# Side-chain replacements in a minibinder against a CHAD domain protein

The target was a CHAD domain-containing protein from the archaeal family Sulfolobaceae. Its site was largely helical, combining hydrophobic patches, an adjoining loop and many lysines and arginines.

Target sequence: MDICGSRDRRRDKLAYDTIKKFKRLKICFLPRKIYGSRLLLFTRIYSLYKLIPQLDDFHEIRKRVRIIRNLAEALGYSSQEIKIISKKMGDVRDNILKMECNGLTPPEINVNIYKEEALKAITRIIKSQDEFHYRFINLE

Starting binder, 76 residues in three helices: MSDYQDYNLQKLTEYAEEFLSDSDDVDDGEDGELSKKLKQFAKDMKKLIRKLANGEKMSPEEIQAEASRIADKALN

The two are predicted to dock like this:
């Protein structure tokens, strides 16, 4: 089966351009006062997590789950549950692309099933962290 | 802890989000040459972020050198 091999060449070029920007990332050589680095990453994960219930589009949800998984892995909080749901959603996307490339109509996606599984996995990661408990104490 | 390391971690994290948002091919999808390079780049970038997030000491020069190495590997 021939997959549409070049459907995203323009996006791939943009991704390579973004990699070139990584080489030029401006590293700070002087001390700057910021808050703790782990709290920064957790706060970002939490912001993305709170966004997901508001999303209805499968692709938008998949992208946020992907980002959350990768940031959580950077914190050392990765779990098998989030890896499984992230992979399931990726496989759905890949199947959609394959069917479209073959002129087939992909089946309708029950987005809520994937959303609920993703939120469950992410909630377990977030609630098990010291940064989450600190944040909730301060919000009360 | 070093204040410059926290700032640099923030910058790397902001970049990581931007990259992941712009590139769908870094996930567990298709096996292509470009996809393999993007997956390895994301893996290496996460490893650098994890080192800094865990408090491992890296001088600004070391961070810059590692970022360059990671990018060069992906661009070749």
């Amino acid at each position: 089966m021939d997959i549409c091999g070049s459907r995203d060449r323009r996006r791939d070029k943009l991704a390579y351009d973004t990699i070139k920007k990584f080489k030029r990332l401006k590293i700070c050589f002087l001390p700057r006062k910021i808050y703790g680095s782990r709290l920064l990453l957790f706060t970002r994960i939490y912001s993305l997590y709170k966004l997901i219930p508001q999303l209805d589009d499968f692709h938008e949800i998949r992208k946020r789950v992907r980002i959350i998984r990768n940031l959580a892995e950077a914190l050392g909080y990765s779990s098998q549950e989030i890896k499984i749901i992230s992979k399931k959603m990726g496989d759905v996307r890949d199947n959609i692309l394959k069917m479209e490339c073959n002129g087939l109509t992909p089946p309708e996606i029950n987005v809520n099933i994937y959303k609920e599984e993703a939120l469950k996995a992410i909630t377990r990661i977030i609630k098990s962290q010291d940064e989450f408990h600190y944040r909730f104490i301060n919000l009360e | 802890m070093s204040d410059y390391q926290d700032y640099n971690l923030q910058k790397l994290t902001e970049y990581a989000e931007e990259f992941l948002s712009d590139s769908d091919d870094v996930d567990d999808g298709e096996d292509g040459e470009l996809s393999k390079k993007l997956k390895q780049f994301a893996k290496d970038m996460k490893k650098l972020i994890r080192k800094l997030a865990n408090g491992e000491k890296m001088s600004p020069e070391e961070i810059q050198a590692e970022a360059s190495r990671i990018a060069d590997k992906a661009l070749n």

All target–binder structures were modelled, and every binding outcome was a prediction drawn from them, not a measurement. Each design was made from the best one so far, called the baseline, and compared with it.

## 1. G29K

Binder Gly29, in the loop after helix 1, grazed target Asp94. G29K seemed not to matter for predicted binding and was not kept. The lysine only brushed target Asp12, apparently gaining no firm partner for its charge.

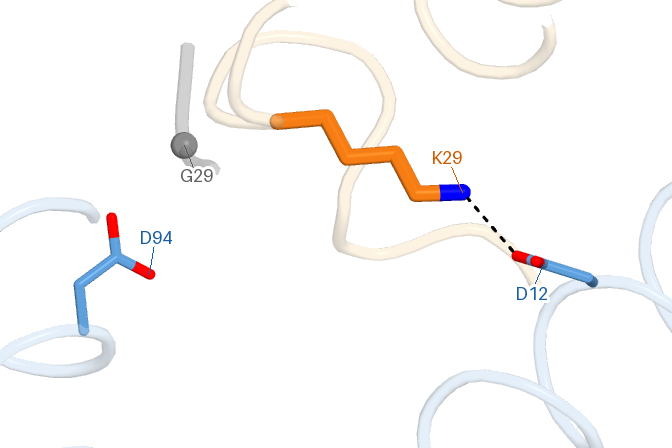
G29K, with the old residue in gray, the new one in orange and target Asp12 and Asp94 in blue. Only one of the repeated predictions is pictured each time, with dashes for its possible hydrogen bonds; the text goes by what most predictions agree on, which may be fewer bonds.

## 2. E17Y

Binder Glu17, in helix 1, formed a salt bridge with target Arg44 and rested against target Ile67. With E17Y in place, the binder was predicted to bind worse, and the baseline stood. The tyrosine could not be placed reliably. Trading a charge pair for a bulky neutral ring was a plausible cause.

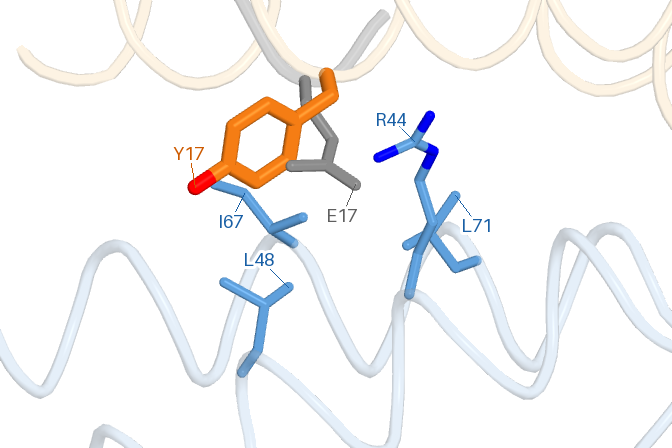
E17Y beside target Arg44, Leu48, Ile67 and Leu71.

## 3. P60A

Binder Pro60, in helix 3, lay against target Phe29. Built into the baseline, P60A preserved predicted binding and was not adopted. Alanine touched target Phe29 and Ile27, suggesting that this loop contact did not require the proline ring.

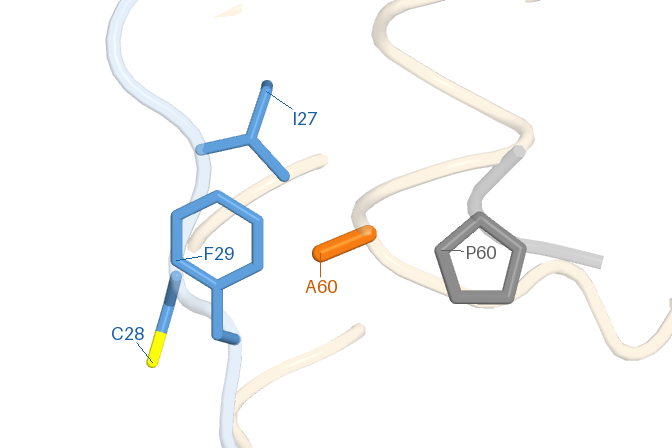
P60A beside target Ile27, Cys28 and Phe29.

## 4. Y4F and D25L

At opposite ends of helix 1, binder Tyr4 touched target Leu30 and Pro31, and binder Asp25 paired with target Arg93. The design was predicted to bind much like the baseline, which stayed.

The phenylalanine retained only target Pro31, while the leucine met target Leu14 and Ala15. New hydrophobic packing may have offset the lost salt bridge.

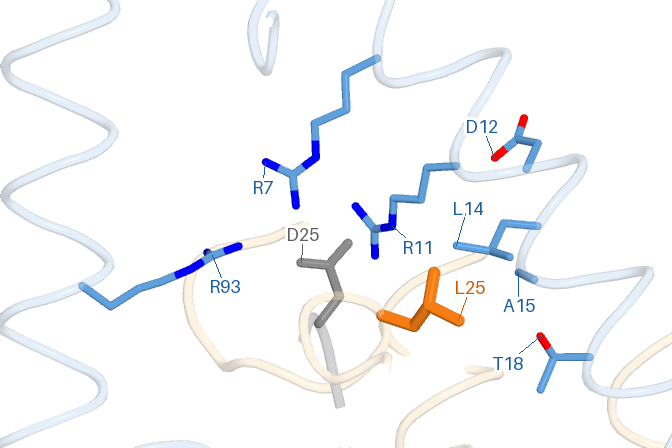
D25L with target residues including Leu14, Ala15 and Arg93.

## 5. D24E

Binder Asp24, late in helix 1, hydrogen-bonded to target His59 and formed salt bridges with target Arg62 and Arg66. Modelled in complex, D24E was seemingly no different as a binder and was set aside. The longer glutamate paired with target Arg62, Lys63 and Arg93, so this basic cluster appeared to accommodate either acid.

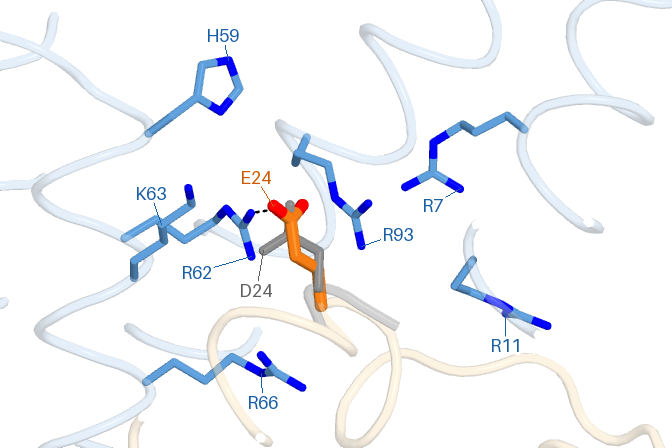
D24E among target His59, Arg62, Lys63, Arg66 and Arg93.

## 6. D27E and N54D

Binder loop residue Asp27 formed a salt bridge with target Arg66, and binder Asn54, in helix 2, hydrogen-bonded to target Arg38. The replacements left predicted affinity about unchanged and were not kept.

The glutamate made only glancing contact with target Arg66, while the new aspartate paired with target Arg38. The salt bridge gained may have balanced the one lost.

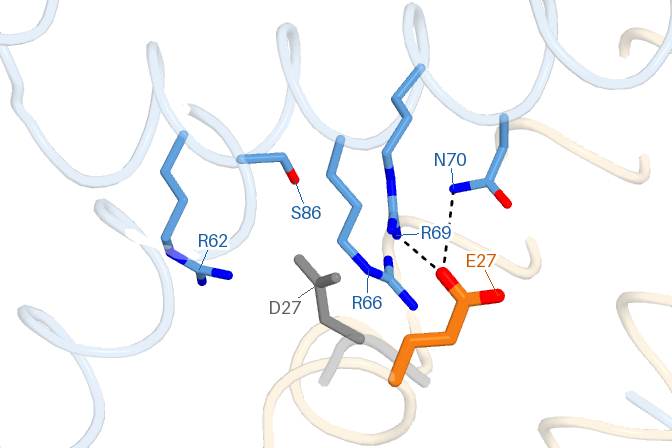
D27E near target Arg62, Arg66 and Arg69.

## 7. D3H and D28E

Binder Asp3, early in helix 1, lay against target Pro31, Arg32 and Lys33, while binder loop residue Asp28 skimmed target Asp94. The pair seemed to make little difference to predicted binding, and the baseline remained.

Histidine kept target Pro31 and Arg32, and glutamate reached target Gly90 and Arg93. Neither formed a salt bridge, so these shifts were probably of little value.

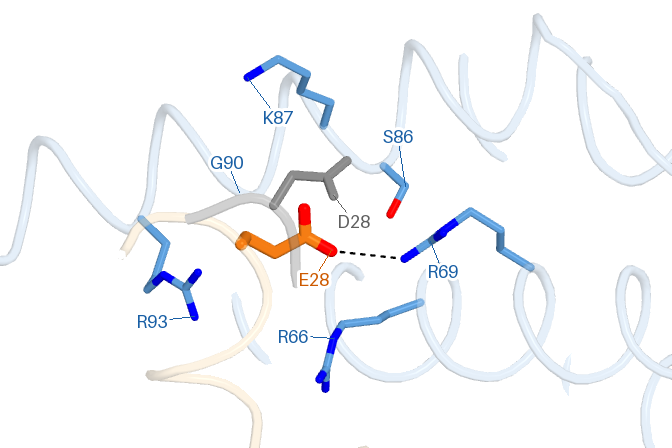
D28E near target Ser86, Gly90 and Arg93.

## 8. D3G and L12P

In helix 1, binder Asp3 touched the target loop from Pro31 to Lys33, and binder Leu12 sat against target Phe22 and Leu25. With both replacements in place, the binder was expected to bind worse and was dropped.

The model gave no dependable contacts. Proline lacks the backbone hydrogen-bond donor a helix needs, and glycine adds flexibility, so either could have unsettled helix 1.

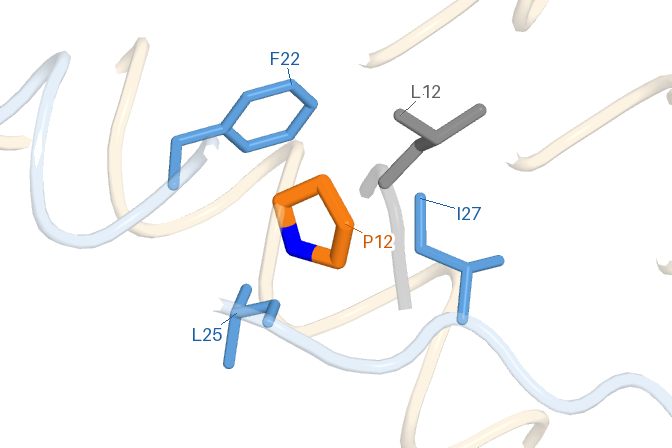
L12P beside target Phe22, Leu25 and Ile27.

## 9. L34A and K37V

In helix 2, binder Leu34 contacted target Asp12 and Tyr16, and binder Lys37 just reached that tyrosine. Introduced together, the replacements maintained predicted binding and were not carried forward. Alanine kept both of leucine's partners and valine settled against target Tyr16, suggesting that shorter side chains could cover this patch.

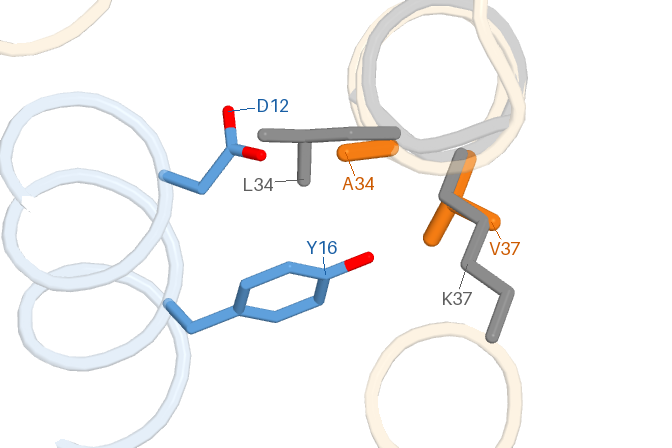
L34A and K37V beside target Asp12 and Tyr16.

## 10. L34R and P60E

Binder Leu34, in helix 2, touched target Asp12 and Tyr16, and binder Pro60, in helix 3, touched target Phe29. Computed binding was about that of the baseline, which stayed.

Arginine formed salt bridges with target Asp8 and Asp12 but came near target Arg11, and glutamate lay against target Ile27 and Phe29. Charge repulsion, with the lost pairing of binder Asp25 and target Arg93, may have cancelled any gain.

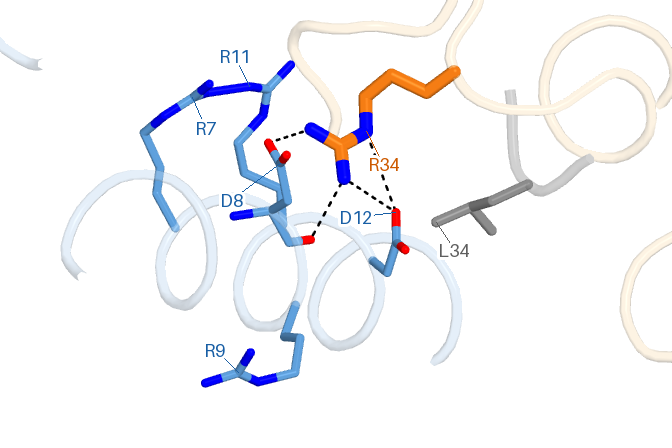
L34R near target Asp8, Arg11 and Asp12, with the old binder laid onto the new pose.

## 11. Q10V and R50E

Binder Gln10, in helix 1, rested on target Leu40, and binder Arg50, in helix 2, on target Ala74. The pair seemed to help predicted binding, and this design became the baseline.

Valine met target Ile34 and Ser37, while glutamate kept target Ala74. Binder Asp24 and Asp27 also gained backbone hydrogen bonds to target Arg93. A compact nonpolar side chain may have suited the partly hydrophobic surface opposite position 10, but neither replacement was tested alone.

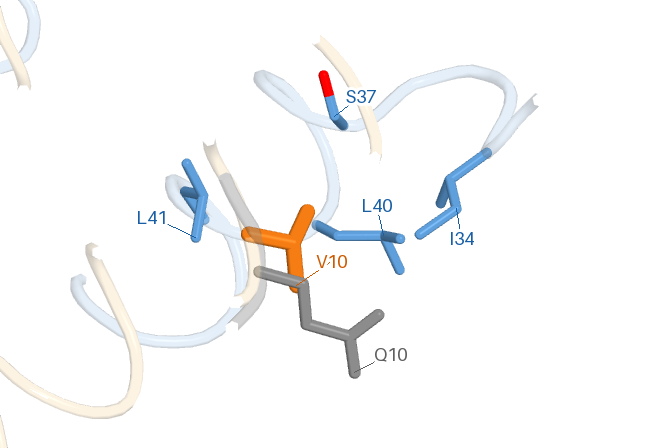
Q10V among target Ile34, Ser37, Leu40 and Leu41.

## 12. D6H and F19E

In helix 1 of the new baseline, binder Asp6 lightly touched target Ile34 and Ser37, and binder Phe19 lay on target Thr18. The modelled variant was seemingly a far weaker binder and was discarded.

No trustworthy arrangement of the complex emerged. Putting a charge where an aromatic ring had packed could have been costly, though the histidine may also have contributed.

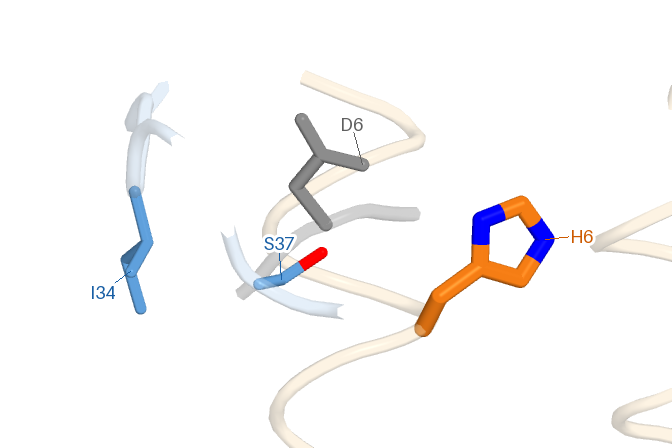
D6H beside target Ile34 and Ser37, with the variant laid onto the earlier pose.

## 13. E50R and A67I

Binder Glu50, in helix 2, touched target Ala74, and binder Ala67, in helix 3, touched target Phe22. Together the replacements raised predicted affinity, and both were carried forward alongside Q10V.

The restored arginine contacted target Ala74 and Gly76, and isoleucine spanned target Phe22 and Lys23. The larger hydrophobic side chain plausibly filled space beside the aromatic ring, although its share was not isolated. The gain also suggested that an acid at binder position 50 was dispensable.

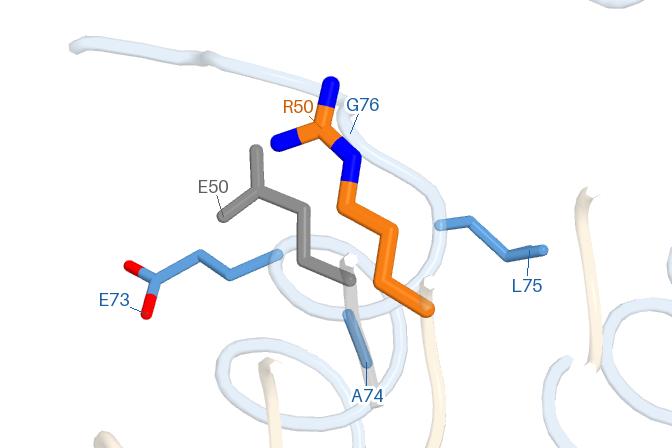
E50R beside target Glu73, Ala74, Leu75 and Gly76.

## 14. D3T and D25F

At the two ends of helix 1, binder Asp3 now touched target Lys33, and binder Asp25 formed a salt bridge with target Arg7. The design was predicted to bind far more loosely and was not kept.

Its contacts were too uncertain to read. Removing two acids near basic target residues may have hurt, yet each had been replaced without penalty in designs 4 and 7. The combined loss, the particular side chains or the changed baseline could have made the difference.

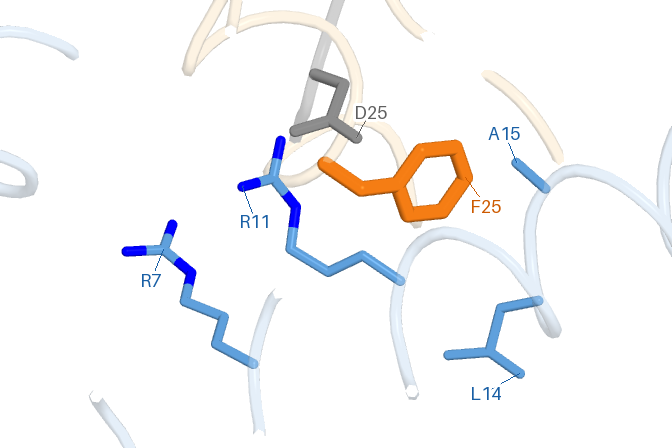
D25F near target Arg7, Arg11, Leu14 and Ala15.

## 15. V26P

Binder Val26, at the end of helix 1, made only slight contact with target Arg66. V26P seemed to hurt predicted binding severely, and the baseline stood. The proline had no reliable placement. With so little contact to lose, distortion of the backbone entering the loop was the likelier explanation.

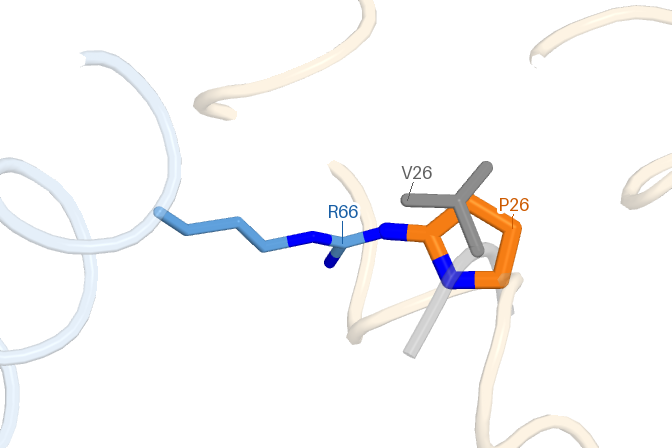
V26P near target Arg66.

## 16. D28L

Binder loop residue Asp28 had no consistent target partner. With D28L in place, the binder was predicted to bind better, and it became the baseline.

Leucine only brushed target Arg93 and Leu97, too little to explain the gain directly. Elsewhere, binder Val26 met target Arg11 and binder Ala53 met target Leu75, so the replacement may have altered how the binder sat.

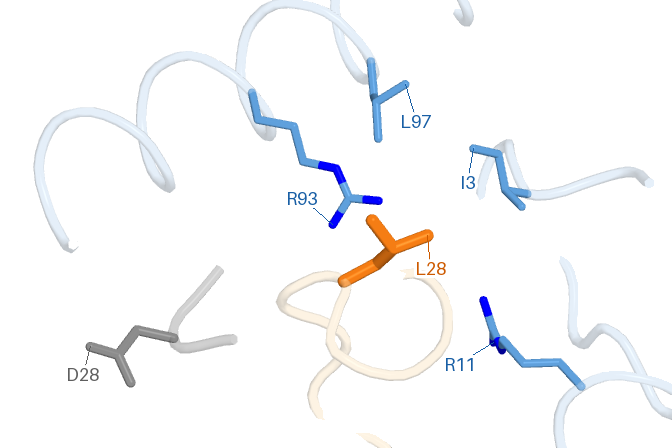
D28L near target Arg93 and Leu97, with the old binder laid onto the new pose.

## 17. V26P and E61S

Binder Val26 now rested on target Arg11, and binder Glu61, in helix 3, on target Phe29. Built into the baseline, the replacements greatly loosened predicted binding and were dropped.

The complex could not be modelled with confidence. V26P alone had caused a similar fall in design 15, making proline the probable cause and leaving the effect of E61S unknown.

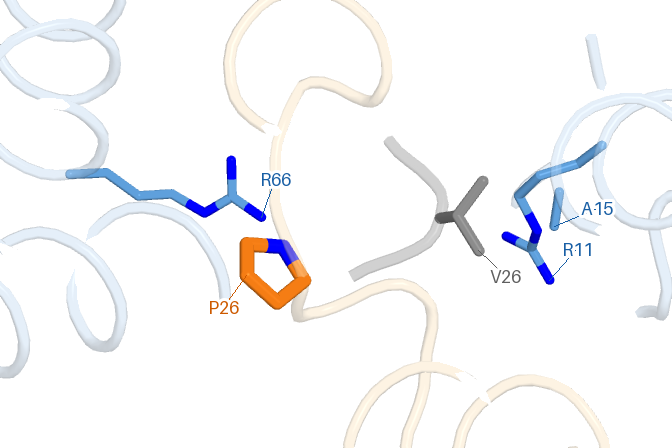
V26P near target Arg11, Ala15 and Arg66, with the variant laid onto the earlier pose.

## 18. A16L and S68Y

Binder Ala16, in helix 1, scarcely reached target Leu71, and binder Ser68, in helix 3, had no stable target contact. Modelled in complex, the variant was seemingly a stronger binder and became the baseline.

Leucine packed against target Leu71, and tyrosine lay against target Lys23, which binder Ile67 no longer touched. Both larger side chains plausibly covered surface that the small ones had left open, though their contributions could not be separated.

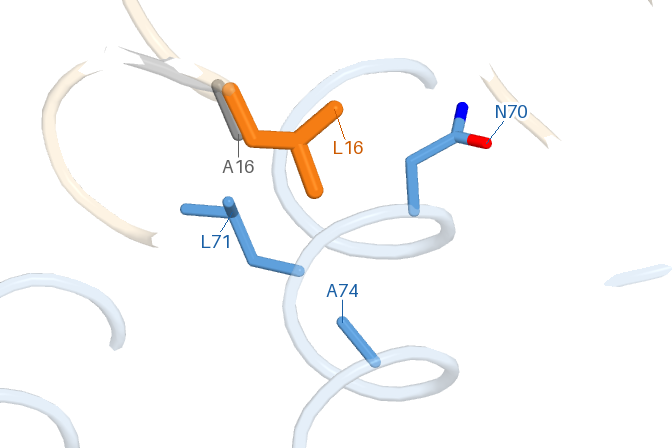
A16L beside target Asn70, Leu71 and Ala74.

## 19. Y15V and A71I

Binder Tyr15, in helix 1, packed against target Thr18, Phe22 and Leu25 and hydrogen-bonded to the threonine's backbone. Binder Ala71, in helix 3, touched target Lys23. The replacements kept predicted affinity about level and were not adopted.

Valine retained target Phe22 and Leu25 but lost Thr18, and binder Leu12 lost its packing on the same patch. The isoleucine's added contact with target Phe22, and a new salt bridge from binder Asp22 to target Lys21, may have compensated.

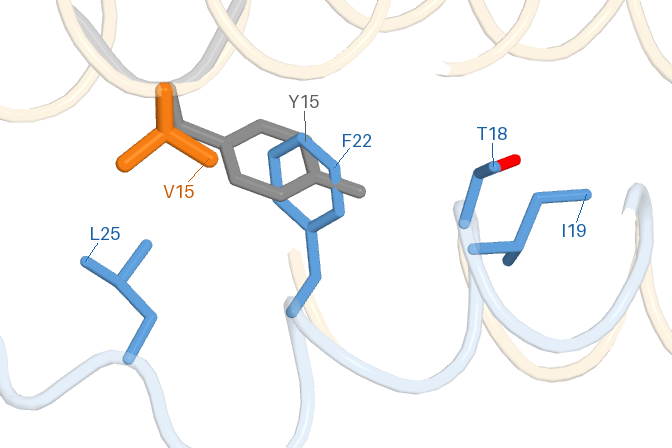
Y15V among target Thr18, Ile19, Phe22 and Leu25.

## The resulting binder

Design 18 was the best overall and was predicted to bind far better than the start, with a confidently modelled interface. It carried Q10V, A16L, D28L, A67I and S68Y, while position 50 had returned to arginine.

Final sequence: MSDYQDYNLVKLTEYLEEFLSDSDDVDLGEDGELSKKLKQFAKDMKKLIRKLANGEKMSPEEIQAEIYRIADKALN

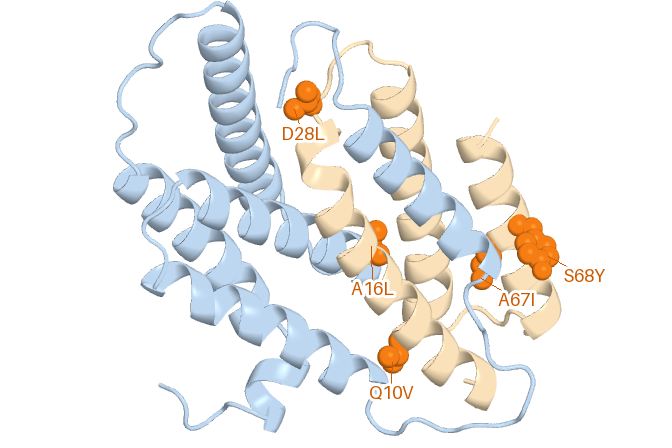
The final complex, with the target in pale blue, the binder in pale orange and side chains that differ from the start as orange spheres.

## What this target wants from a binder

The predictions favored broad hydrophobic coverage. Binder Leu12, Tyr15, Phe41, Met45, Ile67 and Ile70 surrounded target Phe22. Binder Val10 covered target Leu40 and Leu41, binder Leu16 met target Leu71, and binder Tyr68 lay against target Lys23. Gains came with a compact nonpolar residue at binder position 10 and larger ones at 16, 67 and 68, always in paired replacements. Only leucine at loop position 28 improved the prediction alone.

Around that core, the favored models set acids against the target's basic residues: binder Glu17 with target Arg44, binder Asp24 with target Arg62 and Arg66, and binder Asp72 with target Lys23. Either acid served at position 24, while designs adding salt bridges from positions 34 or 54 brought no net gain. Binder positions 29, 34 and 60 tolerated the changes tried.

The predictions disfavored tyrosine in place of binder Glu17 and, strongly, proline at position 26. They also disfavored D3G with L12P, D6H with F19E, and D3T with D25F, without separating the members of each pair. Overall, they favored an unbroken first helix that kept its nonpolar face and its charge pairing with the target.